# A minibinder for a parabasalid EF hand protein

Target, an EF hand family protein from Parabasalia: MSTKPRNQKGKGELTEEQRAEIEEAFKLLDFDGDNYISTKDIKIALRSIGFEPTKQEIIHMIGDLDPNSNGKISLPLFIQMMTKKRVEMNPDEEIRRAFKLFADESGEGIRAADIKRVSIELGETLTDEELKDIVEEADRDNDGIITFEDFANVMHKTSMF

Starting binder, 80 residues: MIKIKKGDKGFPREYLAGLVKRLLEIYRKLYLEIYAELRKKFKDGSEEEIEALADLVDAAVKNLRTKEIKEILRIILKLV

Here is the predicted structure of the unmutated complex.
Amino acid sequence: MSTKPRNQKGKGELTEEQRAEIEEAFKLLDFDGDNYISTKDIKIALRSIGFEPTKQEIIHMIGDLDPNSNGKISLPLFIQMMTKKRVEMNPDEEIRRAFKLFADESGEGIRAADIKRVSIELGETLTDEELKDIVEEADRDNDGIITFEDFANVMHKTSMF
Amino acid sequence: MIKIKKGDKGFPREYLAGLVKRLLEIYRKLYLEIYAELRKKFKDGSEEEIEALADLVDAAVKNLRTKEIKEILRIILKLV
């Protein structure tokens, strides 16, 4: 199993899943249903995909997206902006966000109980043996704790990251 | 590393990655849904008020687990 360099179809393209995420964000923020969103909501849109903009970055982007200062951004321009930022993002940022959601309150690692908790929240049913198999796959030290390094390593071996 | 072929849940790496993708999607949707519901109540808010709302939602999602976020959403929706 190799593949990491070729999982990315040329830079500048979104997967269908990524495009759906961006379109869904627009739909949720289009409060008036007129296919525009307020420039006031750009920061949240960017944060929803894991991008943490500075105030200068937001000011610059609004200047490019709303040059006539209408206070509104169309769907095509929103997709263009979000696509640019999504392509620029480091995949490890997405993996680190997931790690924090899986890990216990200490933040030190992911245990079988954490994976079980998440699976229940997602409507899955895992046996103790299935949980054990997942932990053993990721936990290189076999101490029952999946560190961020272990977690990221496993994610990079899949076609999803 | 050697890939071992099994049934659906016999591929622990792929199964875990699938859970990761689904979890991230749910948190992204909760993030946006919570913001949208609160933002509608502050439709005429100043830029400072809207930025503070965004920061509050961001802090809540970054520091809370799914069950806590769902409970907060339930409370907010009942306060309508």

The site is mostly helical. The binder's first helix runs from a nonpolar patch around target F102, I134 and M155 to another around target L28, F31 and I44, with charged residues alongside. Every structure and outcome here is computed, not measured.

## The first helix and its neighbors

Binder R22 pairs with target E124, A36 touches target F31, and E47 touches target K40. Which way does affinity move with R to L at position 22, A to W at 36 and E to W at 47? It is predicted to stay put. The salt bridge goes while the tryptophans add contacts with target L28 and T39, possibly an even trade.

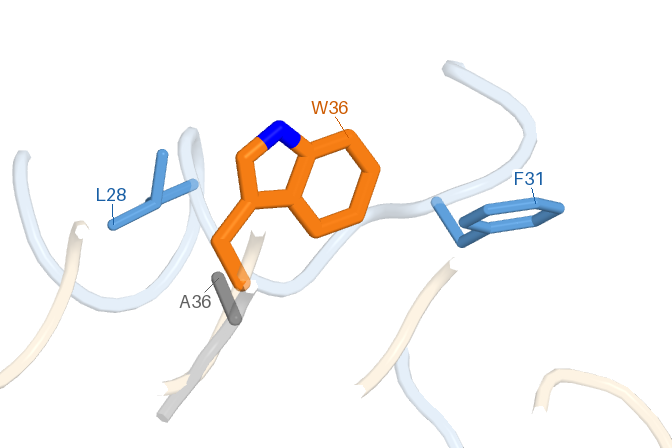
A to W at position 36 beside target L28 and F31, with the old side chain gray, the new orange and the target blue. These views use one predicted model apiece and draw its polar contacts as dashes; the description keeps to bonds found in a majority of the models.

Binder L23 rests against target L101, F102 and V118. How does L to F at position 23 alter the interaction? The modelled interaction is essentially unaltered. The ring meets the same three residues, so extra bulk apparently adds little.

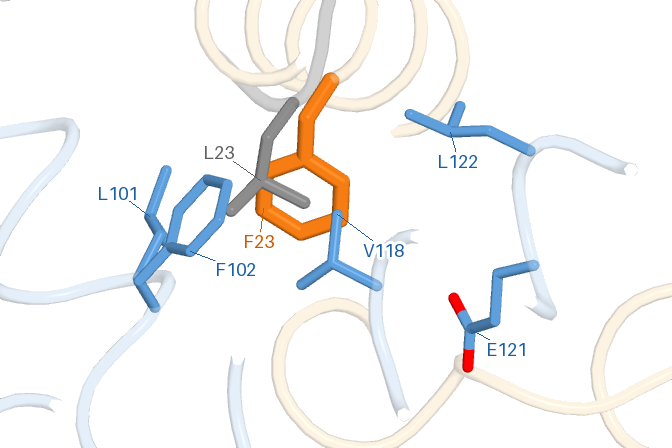
L to F at position 23, near target L101, F102 and V118.

Binder L24 touches target E94, R97 and A98. Does I in place of L at position 24 make a better or worse binder? Neither, by prediction. Isoleucine trades target R97 for F161, plausibly an equivalent fit.

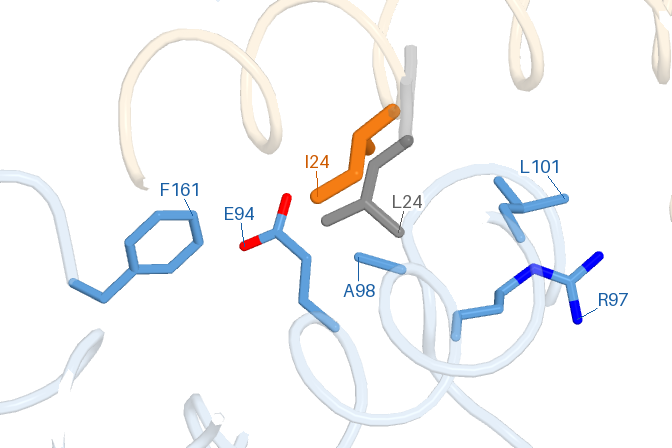
L to I at position 24, near target R97, A98 and F161.

Binder Y15 hydrogen-bonds to target E124, L19 touches target L122, and L23 meets target F102. Would Y to N at position 15, with L to M at 19 and 23, bind any differently? Essentially no differently, in the prediction. Binder M19 reaches target I115, V118 and L126, perhaps offsetting the lost hydrogen bond and F102 contact.

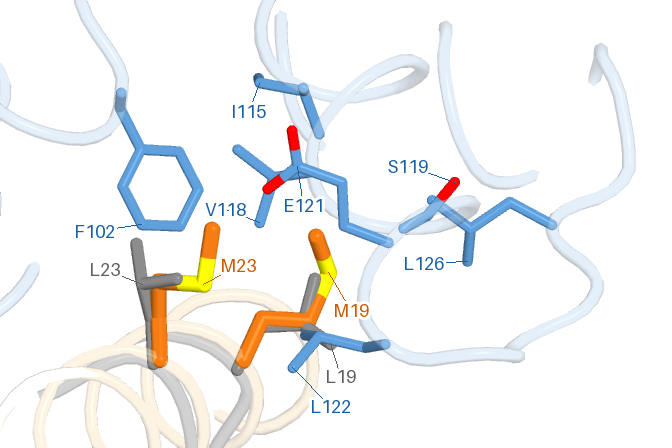
L to M at positions 19 and 23, near target I115, V118 and L122.

Binder Y15 and R22 both engage target E124, while L32 touches target A25, L28 and S48. Is combining Y to F at position 15, R to E at 22 and L to V at 32 a gain or a loss? Seemingly a wash for predicted binding. Phenylalanine and valine keep nonpolar contacts, and like charges now meet at target E124, suggesting its polar bonds are dispensable.

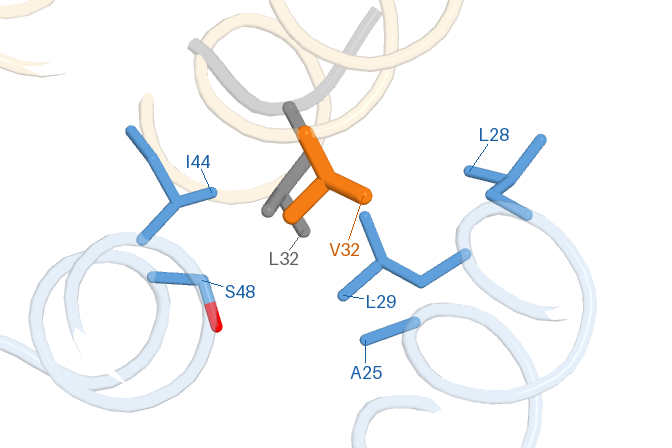
L to V at position 32, near target A25, L28 and L29.

Binder L16 sits against target F102, I134 and M155. Does L to N at position 16 lose or gain affinity? Neither is predicted. Asparagine keeps the latter two contacts, which may suffice.

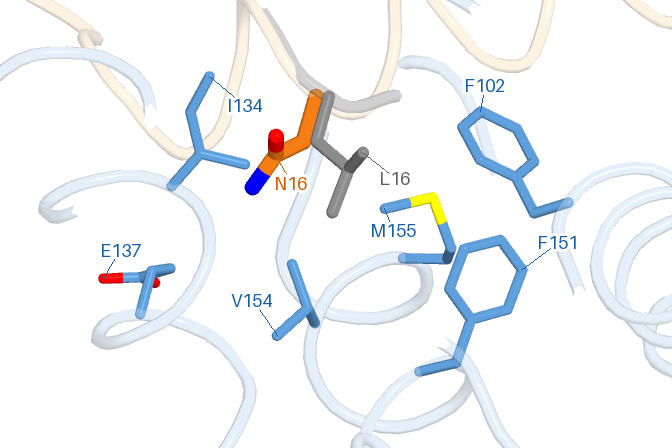
L to N at position 16, near target F102, I134 and M155.

## Around target F102 and L126

Binder V20 nestles among target F102, F151, M155 and F161, with binder L23 and Y27 touching target L101. Where does affinity go with V to D at position 20, L to S at 23 and Y to F at 27? Steeply downward, by prediction. The complex can no longer be modelled reliably. Burying aspartate's charge among nonpolar residues is a likely cause, though no substitution is isolated.

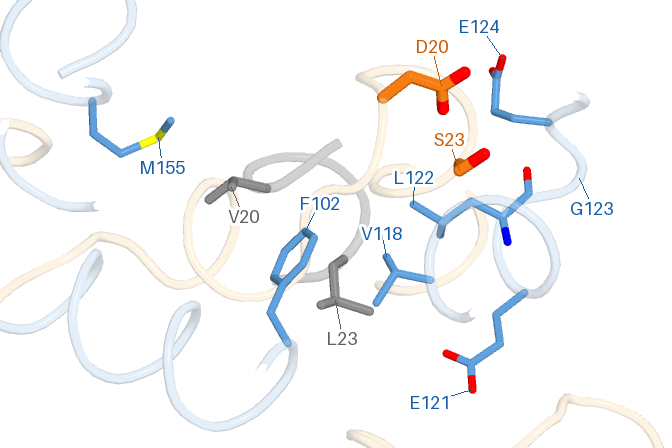
V to D at position 20 and L to S at 23, laid onto the earlier design's pose near target F102, V118 and M155.

Besides its hydrogen bond, binder Y15 leans on target L126 and I134. What does Y to H at position 15 do to the interaction? The computed interaction is about the same. Histidine retains only target L126, again suggesting a tolerant position.

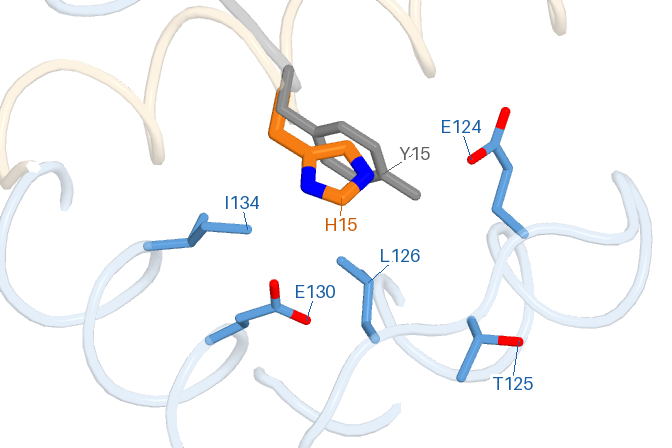
Y to H at position 15, near target E124, L126 and I134.

Binder L23 still touches target L101, F102 and V118. Does L to N at position 23 make a better or worse binder? A better one, as predicted, and it becomes the best design so far. Asparagine keeps target F102 and V118, while binder K6 gains a salt bridge with target E129. The local contacts do not explain the improvement.

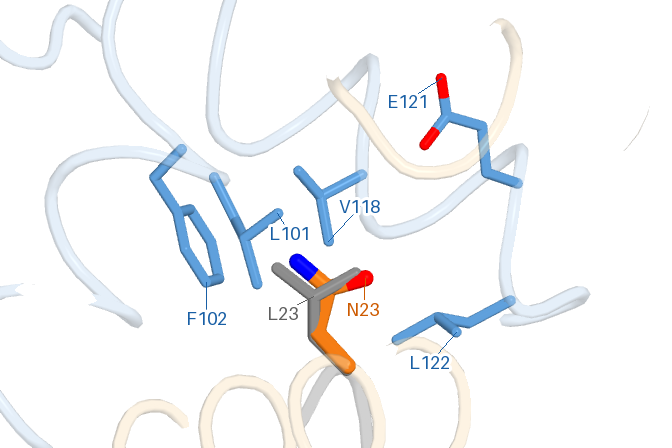
L to N at position 23, near target L101, F102 and V118.

## The loops and the nonpolar face

Binder L64, in a loop, only grazes target L101. Would L to F at position 64 bind differently from the best design so far, which carries N23? Yes, more weakly in the prediction. The ring finds no lasting partner on the target, and the contacts leave the decline unexplained.

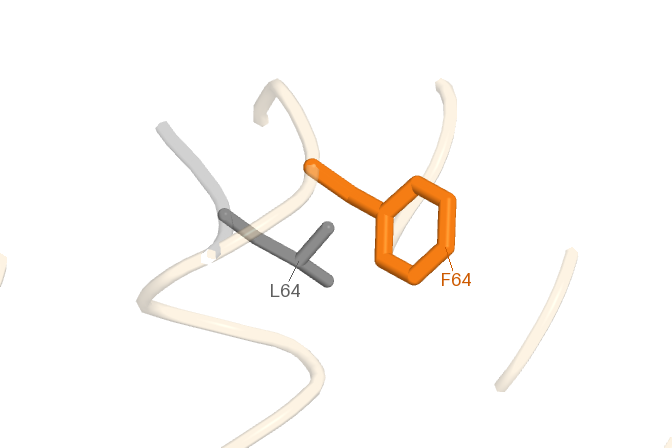
L to F at position 64, with no target residue close enough to draw.

Binder P12 touches target I134 and E137, V20 sits against target F102, and L24 meets target A98. Is P to G at position 12, with V to A at 20 and L to M at 24, a gain or a loss? Neither, for predicted binding. Glycine's backbone bonds to target E137, alanine keeps valine's partners, and methionine reaches target L101. A smaller nonpolar residue seems acceptable at position 20.

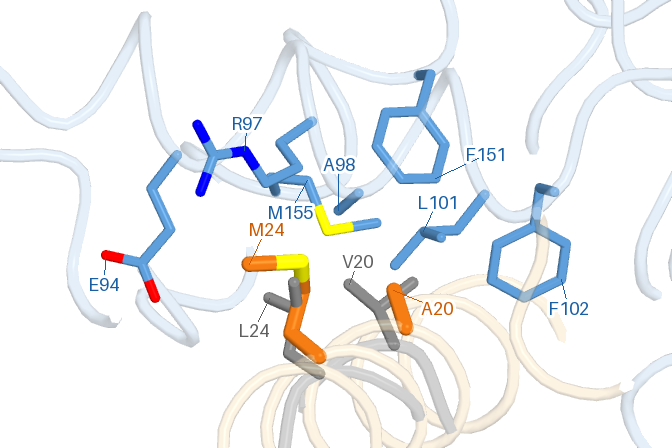
V to A at position 20 and L to M at 24, near target A98, F102 and M155.

Binder F11 rests on target E130, D133 and I134, L24 touches target R97 and F161, and S46 has no stable partner. Does combining F to N at position 11, L to H at 24 and S to E at 46 lose or gain affinity? It loses predicted affinity. Position 11 disengages, histidine keeps only target E94 and A98, and position 46 stays free. Lost nonpolar packing may be responsible, but the shares are unknown.

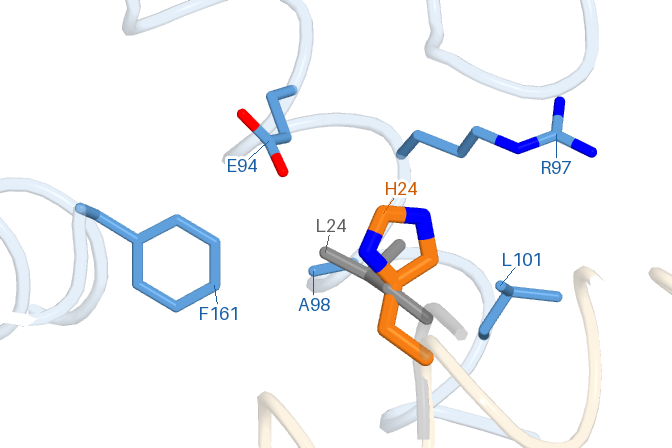
L to H at position 24, near target E94, A98 and F161.

## The polar edges

Binder K21 pairs with target E94, Y31 touches target I44, R47 and S48, and K40 touches target F31. Which way does affinity move with K to M at position 21, Y to H at 31 and K to Y at 40? Downward, by prediction. The salt bridge disappears, histidine retains only target I44, and tyrosine keeps target F31. Thinner packing at position 31 may contribute.

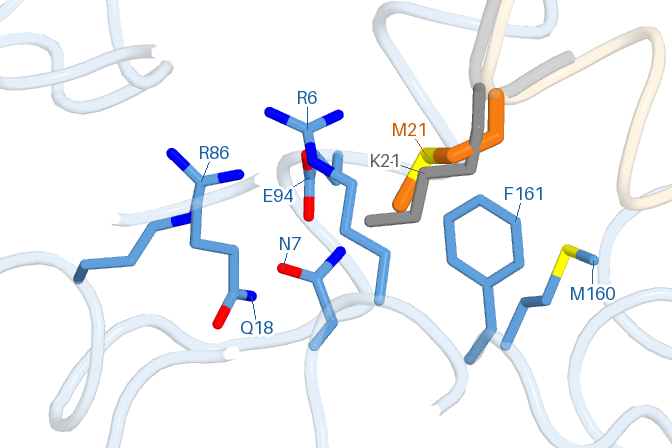
K to M at position 21, near target R6, E94 and F161.

Binder R39 lies on target F31 and forms a salt bridge with target D41. How does R to E at position 39 alter the interaction? The modelled interaction is diminished. The packing remains, but two acids now face each other, probably replacing attraction with repulsion.

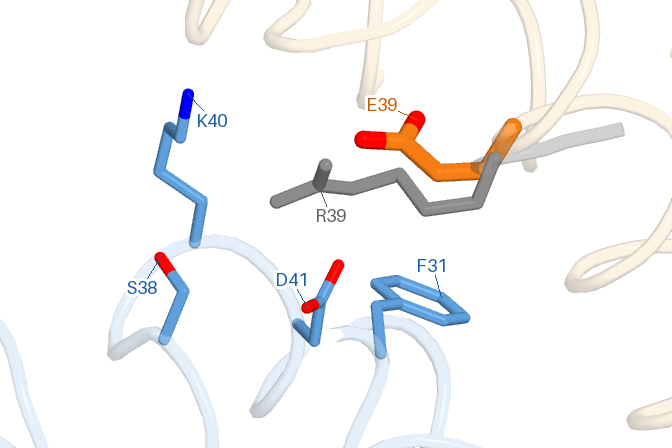
R to E at position 39, near target F31 and D41.

Binder E14 hydrogen-bonds to target S159, E33 touches target L28, and D55 pairs with target R47. Does E to V at position 14, with E to G at 33 and D to E at 55, make a better or worse binder? A worse one is predicted. All three interactions vanish, and glycine may also loosen the helix, so no single cause stands out.

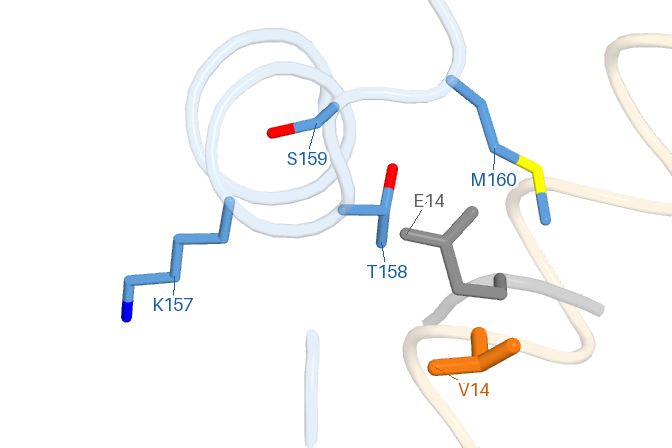
E to V at position 14, near target T158, S159 and M160.

Binder E14 bonds to both the side chain and backbone of target S159. Would E to N at position 14 alone bind any differently? Yes, it is expected to bind more weakly. Asparagine merely brushes target T158 and M160. Like valine, it loses the hydrogen bonds, suggesting that glutamate's reach or charge matters.

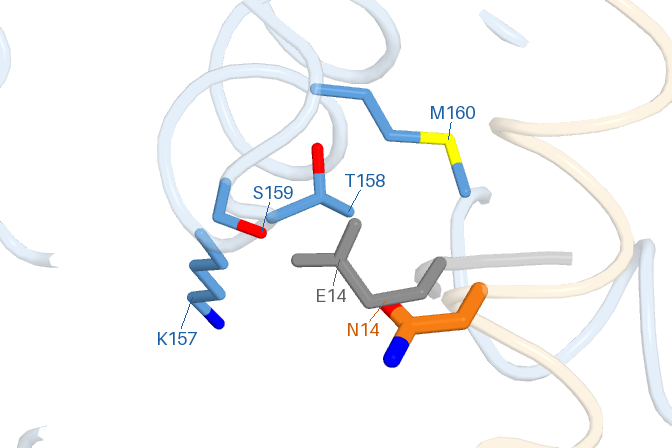
E to N at position 14, near target T158, S159 and M160.

Binder K21 sits near both target E94 and R86, L32 touches target A25, I44 and S48, and E51 pairs with target K43. Is K to D at position 21, with L to I at 32 and E to D at 51, a gain or a loss? Seemingly a gain in predicted binding, making this the best design so far. Binder D21 sheds both the E94 salt bridge and the like-charge encounter with target R86. Isoleucine trades target I44 for L28 and L29, and binder D51 keeps its salt bridge while packing against target K43. Any of these could help.

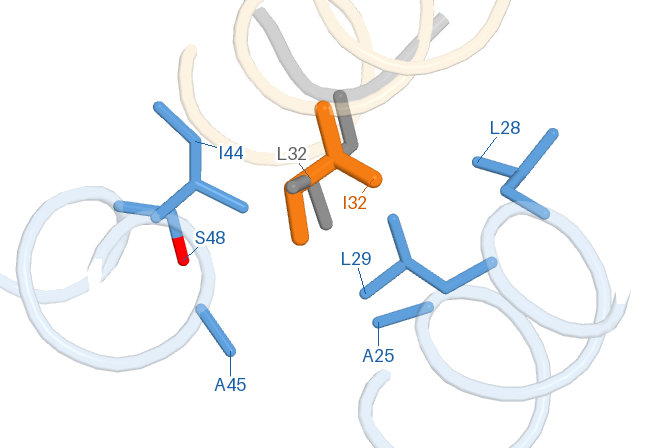
L to I at position 32, near target A25, L28 and L29.

## The whole interface

The overall best design carries D21, N23, I32 and D51, and is predicted to bind far better than the start, with a confidently modelled interface.

Its sequence: MIKIKKGDKGFPREYLAGLVDRNLEIYRKLYIEIYAELRKKFKDGSEEEIDALADLVDAAVKNLRTKEIKEILRIILKLV

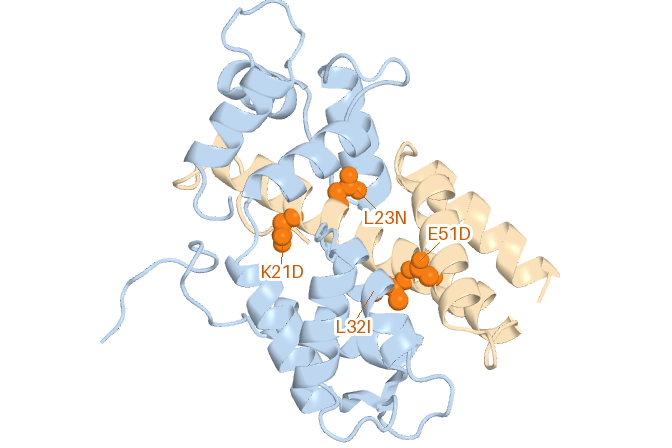
The final complex, target pale blue and binder pale orange, with side chains that differ from the start as orange spheres.

What does this target want? The predictions favor a long helix with a small nonpolar residue at binder position 20, facing target F102 and M155, and an aliphatic one at 24. At position 23, asparagine outperforms larger nonpolar residues. Single substitutions support glutamate at 14 for target S159, arginine at 39 for target D41, and leucine over phenylalanine at 64.

Support for binder F11, Y31, D21, I32, D51 and D55 comes only from combined changes, while positions 15, 16 and 22 appear tolerant. The predictions argue against an acid facing target D41, against losing the bonds to target S159 and, less certainly, against burying a charge at binder position 20.